User: The target is UPF0250 protein A3F77_00660, from unclassified Betaproteobacteria: MSQVQALLAFPCPFPIKVLGRREPGLAQQVTQIVLRHAPDFDPATIATLPSREGTYLSLTCIVRASSREQLDALYQDLCDHPAVVMVL
The starting design is a 78-residue minibinder: NKKSKKKKLKKQIEKMLEELKKEIEESNDEVKELLEILIEMLEEFLESGEDEEHLEYMLRRARYAVRRFKRLLKKKKQ

Backbone model:
């Protein structure tokens, strides 16, 4: 009955945008968090964009999302990182 | 109708962008830098052509992010 109400059709590519304070190792730490939840993620595909003054770094990680629970857990772990300001 | 819901979701993101752009004019340099990249991230999302389901999830995340950001603004004001 409720299975017909699934909003996202998994597996699907899902772009996750991480905004953090630019500091050494941020990209590697974000990569490690993503790999923990999505082991098939390819780190070479991360797109990075510094803010205008270079204080912040935006990372776009396109993951092969397998469930809503996986996405929610991944977002939580990213948000918990002390240098991460927001995750979209 | 999914097409109508997607249009409504896009309008909500556009309204959020409008508010953030107004906020940038009253902000100091540090806050302005944060707002600029947040605005860019949301604009890229609007241009990506994501379907309704992705838009709904992303809007929920964007609302949370903006609310958290506003709390940061309150703490930085003296």
């Amino acid at each position: 009955m409720s299975q017909v109400q699934a909003l996202l059709a998994f597996p699907c590519p899902f772009p996750i945008k991480v905004l953090g304070r630019r500091e050494p190792g941020l990209a590697q730490q974000v990569t490690q968090i993503v790999l923990r939840h999505a082991p098939d993620f390819d780190p070479a595909t991360i797109a990075t964009l510094p803010s205008r003054e270079g204080t912040y770094l935006s990372l776009t990680c396109i993951v092969r999302a397998s469930s809503r629970e996986q996405l929610d857990a991944l977002y939580q772990d990213l948000c918990d990182h002390p240098a991460v300001v927001m995750v979209l | 109708n999914k097409k109508s819901k997607k249009k409504k979701l896009k309008k909500q993101i556009e309204k959020m962008l409008e508010e953030l752009k107004k906020e940038i004019e009253e902000s100091n340099d540090e806050v302005k830098e944060l707002l600029e990249i947040l605005i860019e991230m949301l604009e890229e999302f609007l241009e990506s052509g994501e379907d309704e389901e992705h838009l709904e999830y992303m809007l929920r995340r964007a609302r949370y992010a903006v609310r958290r950001f506003k709390r940061l603004l309150k703490k930085k004001k003296q």
Where does it sit?

Advisor: Its second helix lies across the target's strands and the loop around Gly54. Its third meets the target's N-terminal region and the helix carrying Tyr75. All structures and binding outcomes here are computed, not measured.

User: Mutations are always the binder's, and the residues they contact are the target's. Round 1 is Glu30→Arg/Glu33→Lys/Glu53→Gln. Glu30 grazes Tyr56, Glu33 hydrogen-bonds to Ser51, Thr55 and the loop backbone, and binder Glu53 rests on Leu7 and Leu8. What happens to affinity?

Advisor: It is predicted to fall, and no reliable pose emerges. One likely reason is that lysine cannot accept Glu33's hydrogen bonds.

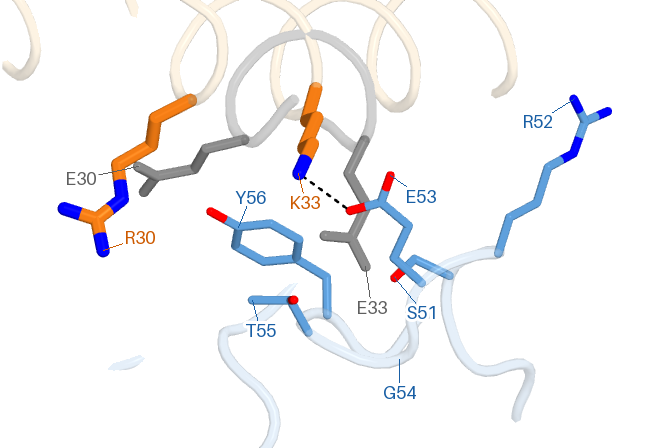
Glu33→Lys and Glu30→Arg beside target Ser51 to Tyr56, with old side chains gray, new ones orange and target residues blue. Each close-up shows one of several predicted models, with close polar atoms joined by dashes; only those that persist from model to model count as bonds in the text.

User: Next is Glu30→Phe/Leu34→Tyr/Ile37→Asn. Leu34 lies against Tyr56 and Val85, and Ile37 against Leu19, Ser51 and Ser58. Keep or toss?

Advisor: Toss; predicted binding worsens. Tyr34 adds Leu19 and Met86, but Asn37 retains only Leu19. A small polar group probably covers this strand surface poorly.

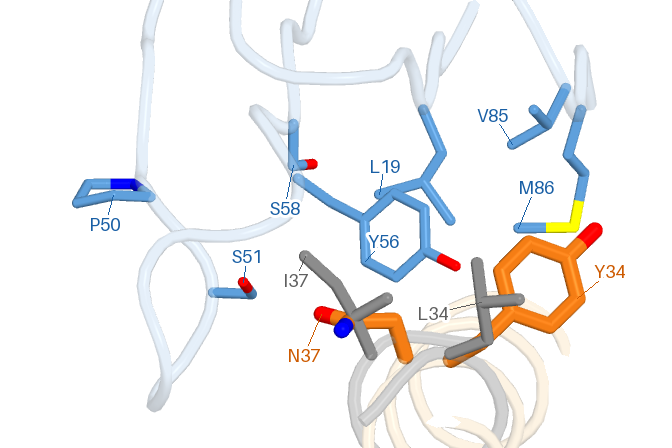
Leu34→Tyr and Ile37→Asn near target Leu19, Ser51 and Tyr56.

User: Consider Lys5→Glu/Met41→Gln/Arg61→Gln. Lys5 has no lasting contact, Met41 touches Lys17, Leu19 and Leu88, and Arg61 leans on Tyr75. Would this outcompete the starting design?

Advisor: Yes, the prediction says so, and it becomes the best design so far. Gln41 hydrogen-bonds to Lys17, although binder Glu44 loses its salt bridge there, and Gln61 stays on Tyr75. Giving that lysine a polar partner may help.

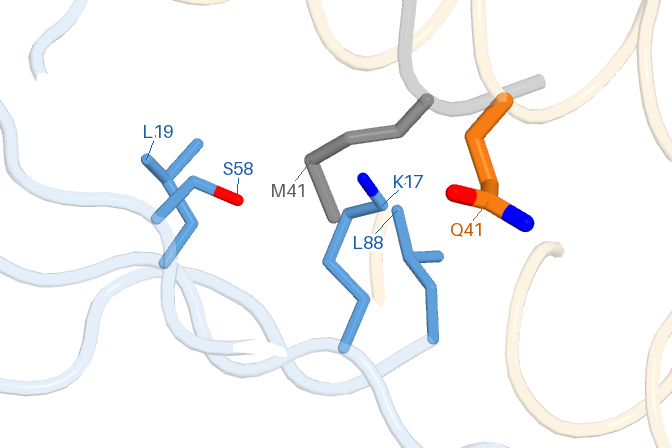
Met41→Gln with target Lys17, Leu19 and Leu88.

User: Now Asp29→Arg/Glu36→Lys/Tyr57→Phe. Asp29 brushes Arg52, Glu36 forms a salt bridge with it, and Tyr57 nestles among Phe14, Arg68, Leu71 and Tyr75 while hydrogen-bonding to Asp72. Tell me the effect on affinity.

Advisor: Modelled affinity drops. Arg29 pairs with target Glu53, but Lys36 abandons Arg52, and Phe57 has no hydroxyl for Asp72. The new ion pair apparently cannot repay those losses.

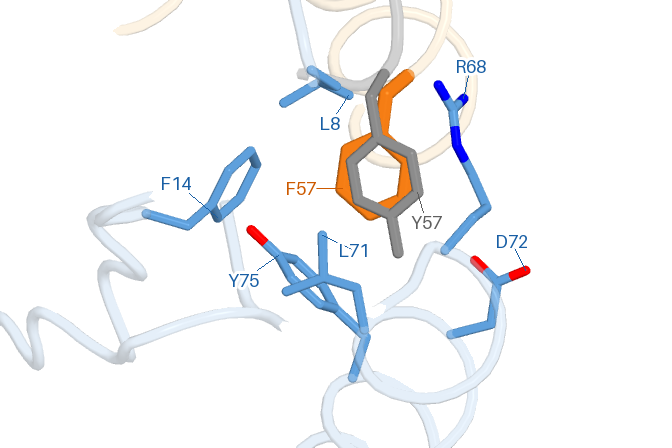
Tyr57→Phe among target Phe14, Asp72 and Tyr75.

User: Take Glu36→Trp/Ile37→Asp/Leu38→Lys. These positions meet, respectively, Arg52, Leu19 and Ser51, and Met86 and Leu88. Worth keeping?

Advisor: No; binding is expected to weaken. The binder shifts, Trp36 and Asp37 find no stable partners, and Lys38 hydrogen-bonds to Pro15's backbone. Charges probably suit this greasy patch badly.

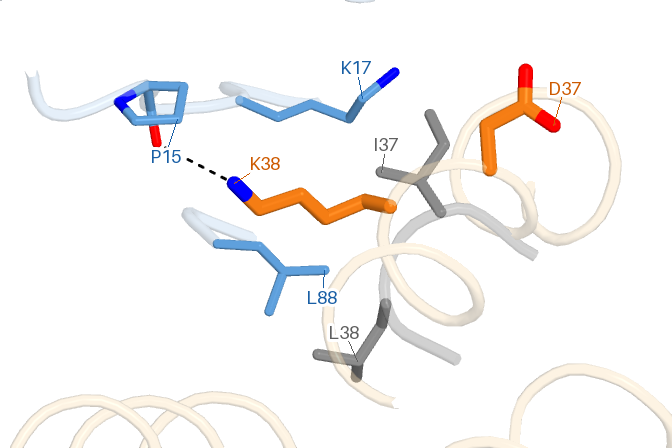
Leu38→Lys and Ile37→Asp near target Pro15, Lys17 and Leu88, with the old binder laid onto the new pose.

User: Round 6 is Glu52→Ala/Glu53→Ala/Met58→Ile. Glu52 has no regular partner, binder Glu53 touches Ala6 through Leu8, and Met58 covers Phe14 and Pro15. Would it beat the best design so far?

Advisor: Plausibly not; they look evenly matched in the prediction, so nothing carries forward. Ala53 still reaches both leucines and Ile58 keeps Phe14, suggesting smaller side chains can supply most of this packing.

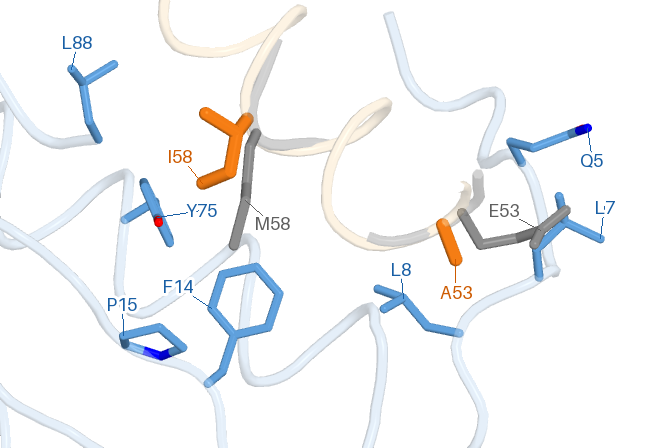
Glu53→Ala and Met58→Ile by target Leu7, Leu8 and Phe14.

User: What does Glu33→Lys/Gln61→Gly/Leu72→Tyr do to affinity? Glu33 holds the loop, Gln61 rests on Tyr75, and Leu72 skims Val85.

Advisor: It lowers predicted affinity sharply. The pose moves, Lys33 trades the hydrogen-bond network for a salt bridge to target Glu53, and Gly61 leaves Tyr75. Glycine may also loosen the third helix.

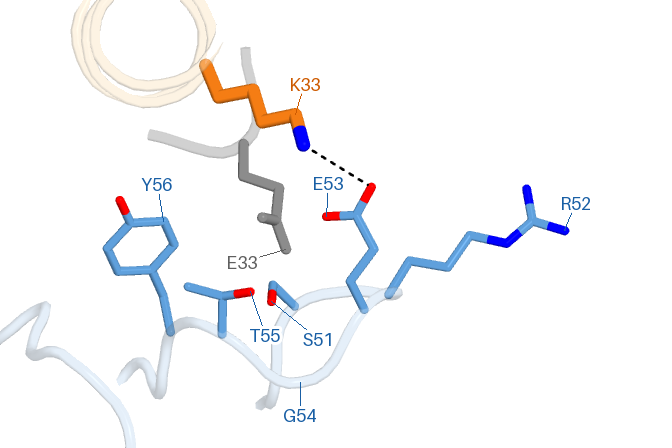
Glu33→Lys against target Ser51 to Tyr56.

User: Then Glu33→Tyr/Glu53→Met/Leu72→Thr, at positions facing the loop, Ala6 through Leu8, and Val85. Keep or toss?

Advisor: Toss; computed binding is much worse. Tyr33 lies on Ser51 and Tyr56 without hydrogen bonds, Met53 moves to Ala9, and Thr72 loses touch. A ring seems a poor substitute for the carboxylate.

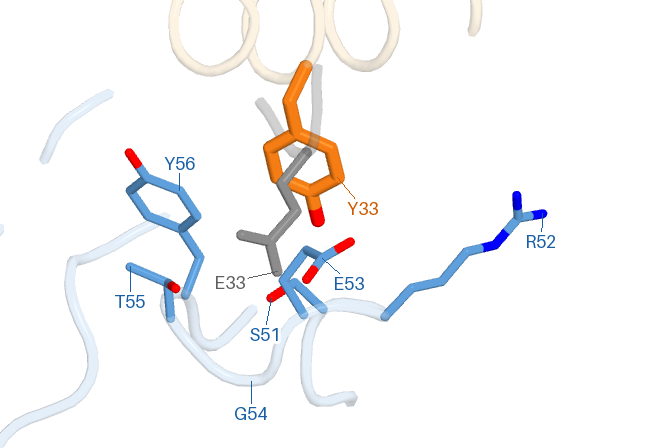
Glu33→Tyr beside target Ser51, Thr55 and Tyr56.

User: Try Leu42→Ile/Glu53→Ala/Arg60→Phe. Leu42 has no persistent contact, binder Glu53 sits on Ala6 through Leu8, and Arg60 is near target Arg68. Would this variant win?

Advisor: Yes, it is predicted to, and becomes the best design so far. Ile42 grazes Leu88, Ala53 touches Ala6 and Leu8, and Phe60 has no steady partner. Binder Asp29 gains a salt bridge to Arg52. Relieving repulsion between the arginines may help, though no variant isolates it.

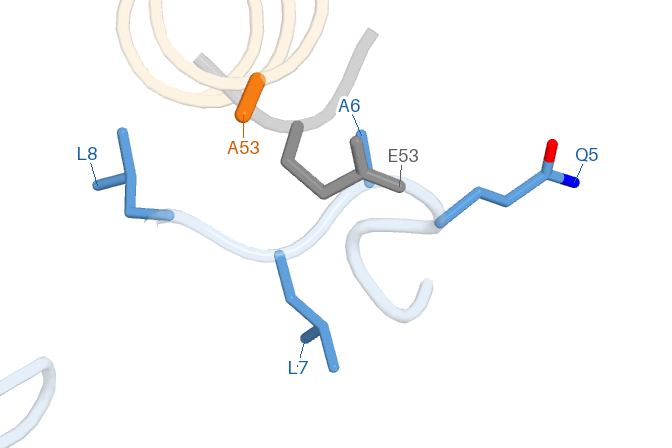
Glu53→Ala with target Gln5 to Leu8.

User: Round 10 is Glu30→Arg/Glu33→Asn/Tyr57→Asp. Glu30 now pairs with Arg21 and hydrogen-bonds to Tyr56, Glu33 grips the loop, and Tyr57 sits between Phe14 and Asp72. How does affinity respond?

Advisor: Predicted affinity plunges, with no dependable pose. Arg30 would face another arginine, Asn33 may be too short, and Asp57 would put an acid beside Asp72.

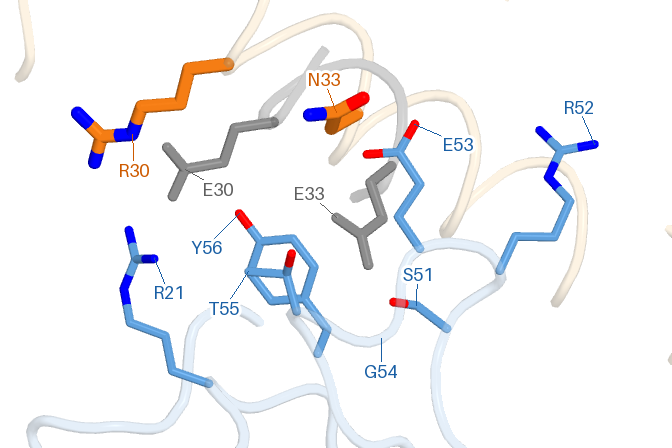
Glu33→Asn and Glu30→Arg near target Arg21, Ser51 and Tyr56.

User: Next, Glu23→Asp/Glu52→Ala/Glu56→Ala. Glu23 lies off the interface, Glu52 touches Ala6, and Glu56 touches Gln5 and hydrogen-bonds to Ala6's backbone. Does it stay or go?

Advisor: It stays as the best design so far; modelled binding improves. Both alanines only brush Ala6, while binder Phe45 gains Phe14. The contacts don't clearly explain the gain, though alanine may steady the helix.

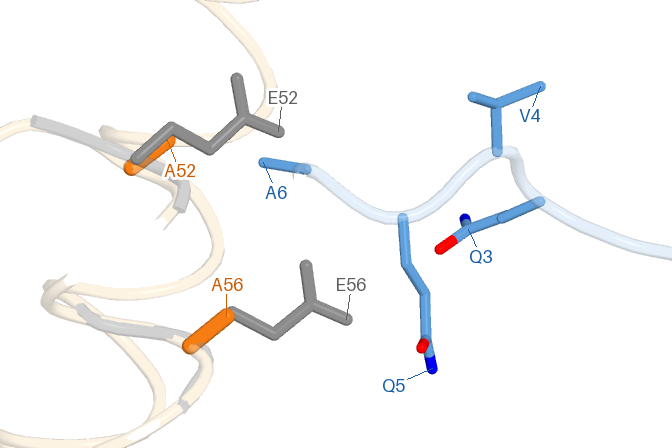
Glu56→Ala and Glu52→Ala by target Gln3 to Ala6.

User: Would Lys8→Ala/Leu34→Ile/Ile37→Val outcompete that design? Lys8 has no partner, Leu34 meets Tyr56 and Val85, and Ile37 now spans Leu49, Ser51 and Ser58.

Advisor: No, it is expected to lose. Ile34 keeps both contacts, but Val37 gives up Leu49 and Ser58 while picking up Leu19. Valine may be too short to fill the space.

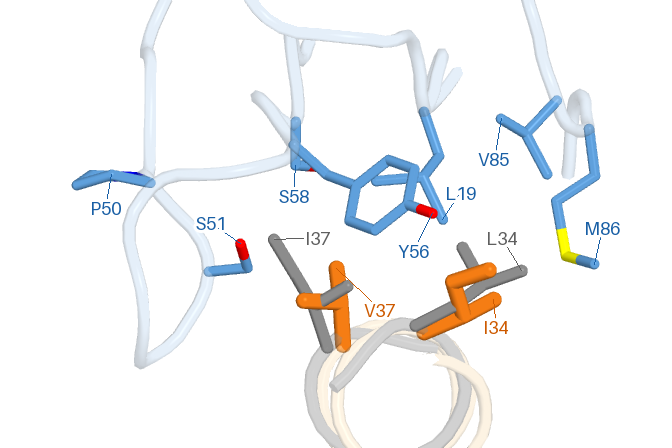
Ile37→Val and Leu34→Ile near target Leu19, Ser58 and Val85.

User: Now Ile37→Val/Ala53→Asp/Gln61→Glu. Ile37 sits as before, Ala53 touches Ala6 through Leu8, and Gln61 meets Tyr75 and Leu88. What happens to affinity?

Advisor: It falls steeply in the model. Val37 loses Ser58, Asp53 lies against the leucines, and Glu61 comes close to Asp72. Repulsion and a charge on a nonpolar surface probably both contribute.

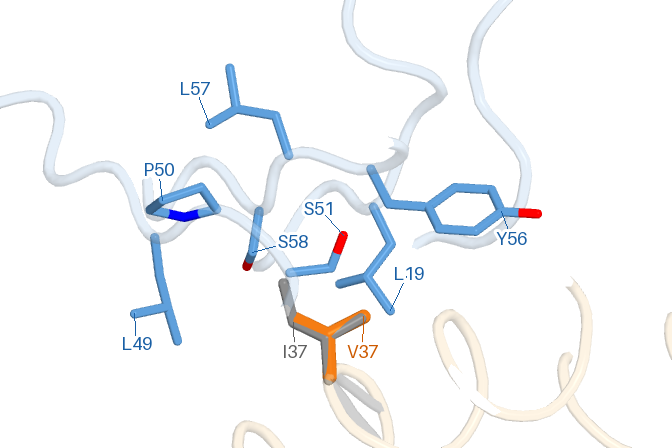
Ile37→Val with target Leu49, Ser51 and Ser58.

User: Round 14 is Glu36→Asp/Glu44→Trp/Phe69→Asp. The glutamates form salt bridges with Arg52 and Lys17 respectively, and Phe69 covers Met86. Keep or toss?

Advisor: Toss; predicted binding is far weaker, and the pose is uncertain. Tryptophan cannot form the salt bridge, and aspartate is probably a poor neighbour for methionine.

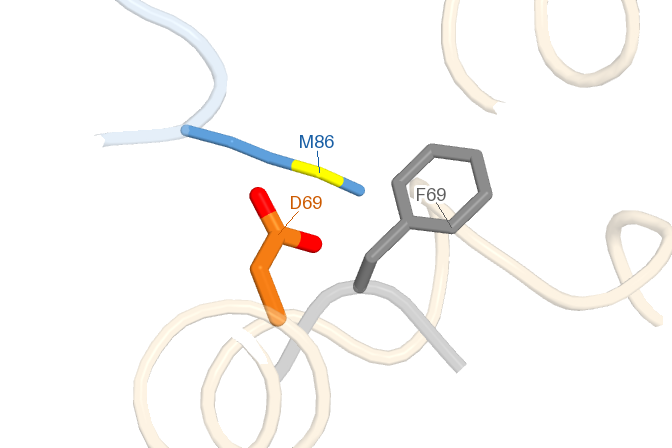
Phe69→Asp by target Met86, with the variant laid onto the earlier pose.

User: Consider Glu5→Arg/Lys8→Ala/Gln61→Pro. Glu5 skims Val4 through Ala6, Lys8 is free, and Gln61 rests on Tyr75 and Leu88. Would it come out ahead?

Advisor: No, it is predicted to lose badly. Arg5 reaches Leu7 and Pro61 keeps both partners, but the binder shifts and its Glu33 loses some backbone hydrogen bonds. Proline likely distorts the third helix.

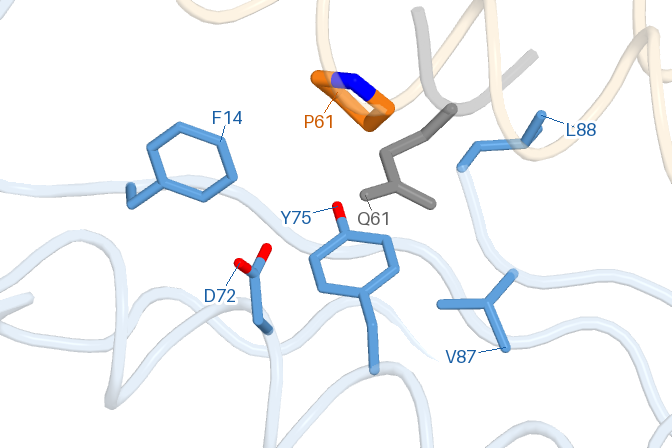
Gln61→Pro near target Tyr75 and Leu88.

User: Take Gln41→Thr/Glu44→Tyr/Gln61→Tyr. Gln41 hydrogen-bonds to Lys17 and Ser58, Glu44 pairs with Lys17, and Gln61 is as before. Tell me the effect on affinity.

Advisor: Computed affinity drops a long way. Tyr61 gains Phe14 and a hydrogen bond to Asp72, but Thr41 makes no hydrogen bonds and Tyr44 disengages. Lys17 loses both polar partners, which may outweigh those gains.

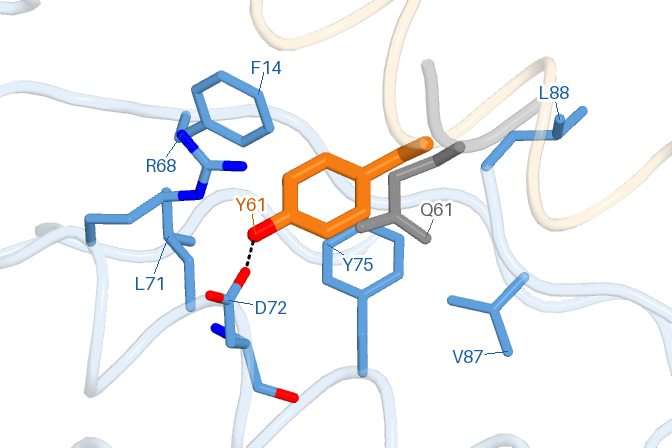
Gln61→Tyr among target Phe14, Asp72 and Tyr75.

User: Then Glu30→Tyr/Glu36→Gly/Gln61→Leu. Glu30 pairs with Arg21, Glu36 with Arg52, and Gln61 touches Tyr75 and Leu88. Worth keeping?

Advisor: No; binding is expected to worsen greatly. Leu61 preserves its contacts, but Tyr30 merely grazes Tyr56 and Gly36 lets go. Losing these salt bridges is a likely cause, even with binder Glu40 stepping in at Arg52.

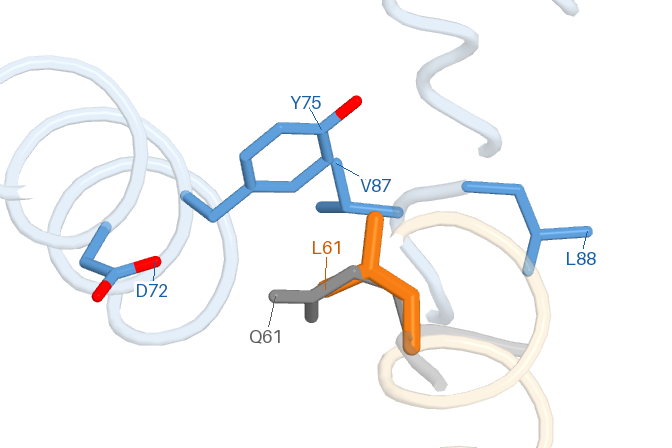
Gln61→Leu beside target Tyr75 and Leu88.

User: Round 18 is Glu33→Val/Gln41→Lys/Ala56→Val. Glu33 holds the loop, Gln41 bonds to Lys17 and Ser58, and Ala56 brushes Ala6. Would it outcompete the best design so far?

Advisor: No, it is predicted to trail far behind, without a trustworthy pose. Valine's side chain cannot hydrogen-bond to the loop, and Lys41 would probably repel Lys17.

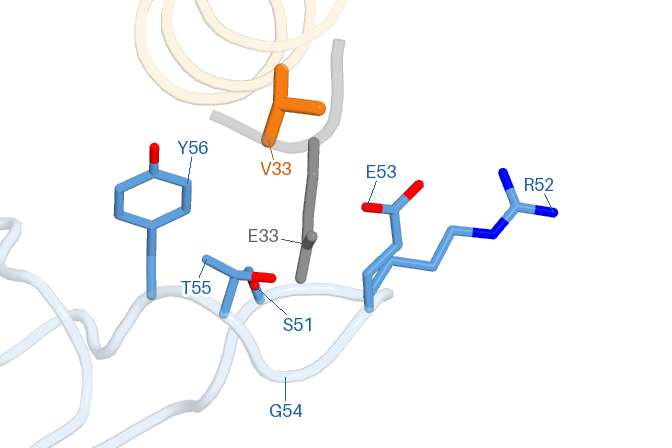
Glu33→Val against target Ser51 to Tyr56.

User: Which design is best overall?

Advisor: The one from round 11, which also carries the mutations of rounds 3 and 9. It is predicted to bind far better than the start, with a confidently modelled interface: NKKSEKKKLKKQIEKMLEELKKDIEESNDEVKELLEILIEQIEEFLESGEDAAHLAYMLFQARYAVRRFKRLLKKKKQ

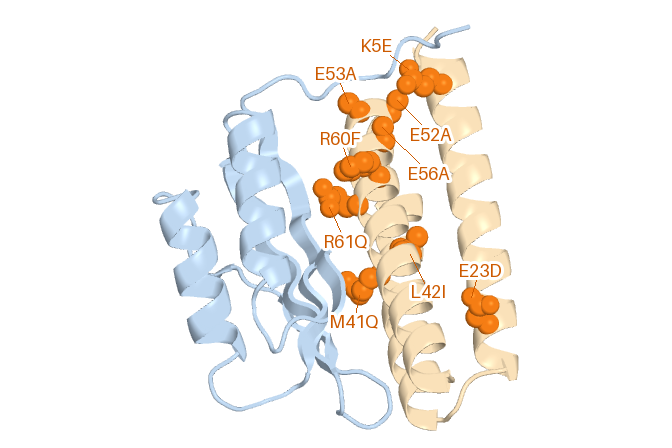
The final complex, target pale blue and binder pale orange, with side chains that differ from the start as orange spheres.

User: What does this target want from a binder?

Advisor: Mutations come in groups, so individual roles remain inferences. On the second helix, the predictions favor Glu33 for the target's loop, acids at 29 and 36 for Arg52, Glu30 for Arg21, and Gln41 with Glu44 for Lys17. Between them, hydrophobic Leu34, Ile37 and Leu38 cover the strands.

On the third helix, they favor Tyr57, with its ring on target Phe14 and hydroxyl at Asp72, neutral Gln61 on Tyr75, and Phe69 on Met86. Binder His54 bonds to Pro13's backbone but is untested. Alanines at 52, 53 and 56 suit the target's N-terminal region.

They disfavor replacing Glu33 or Gln61, shortening Ile37, placing charges on nonpolar patches or beside like charges, and putting glycine or proline inside the interface helices.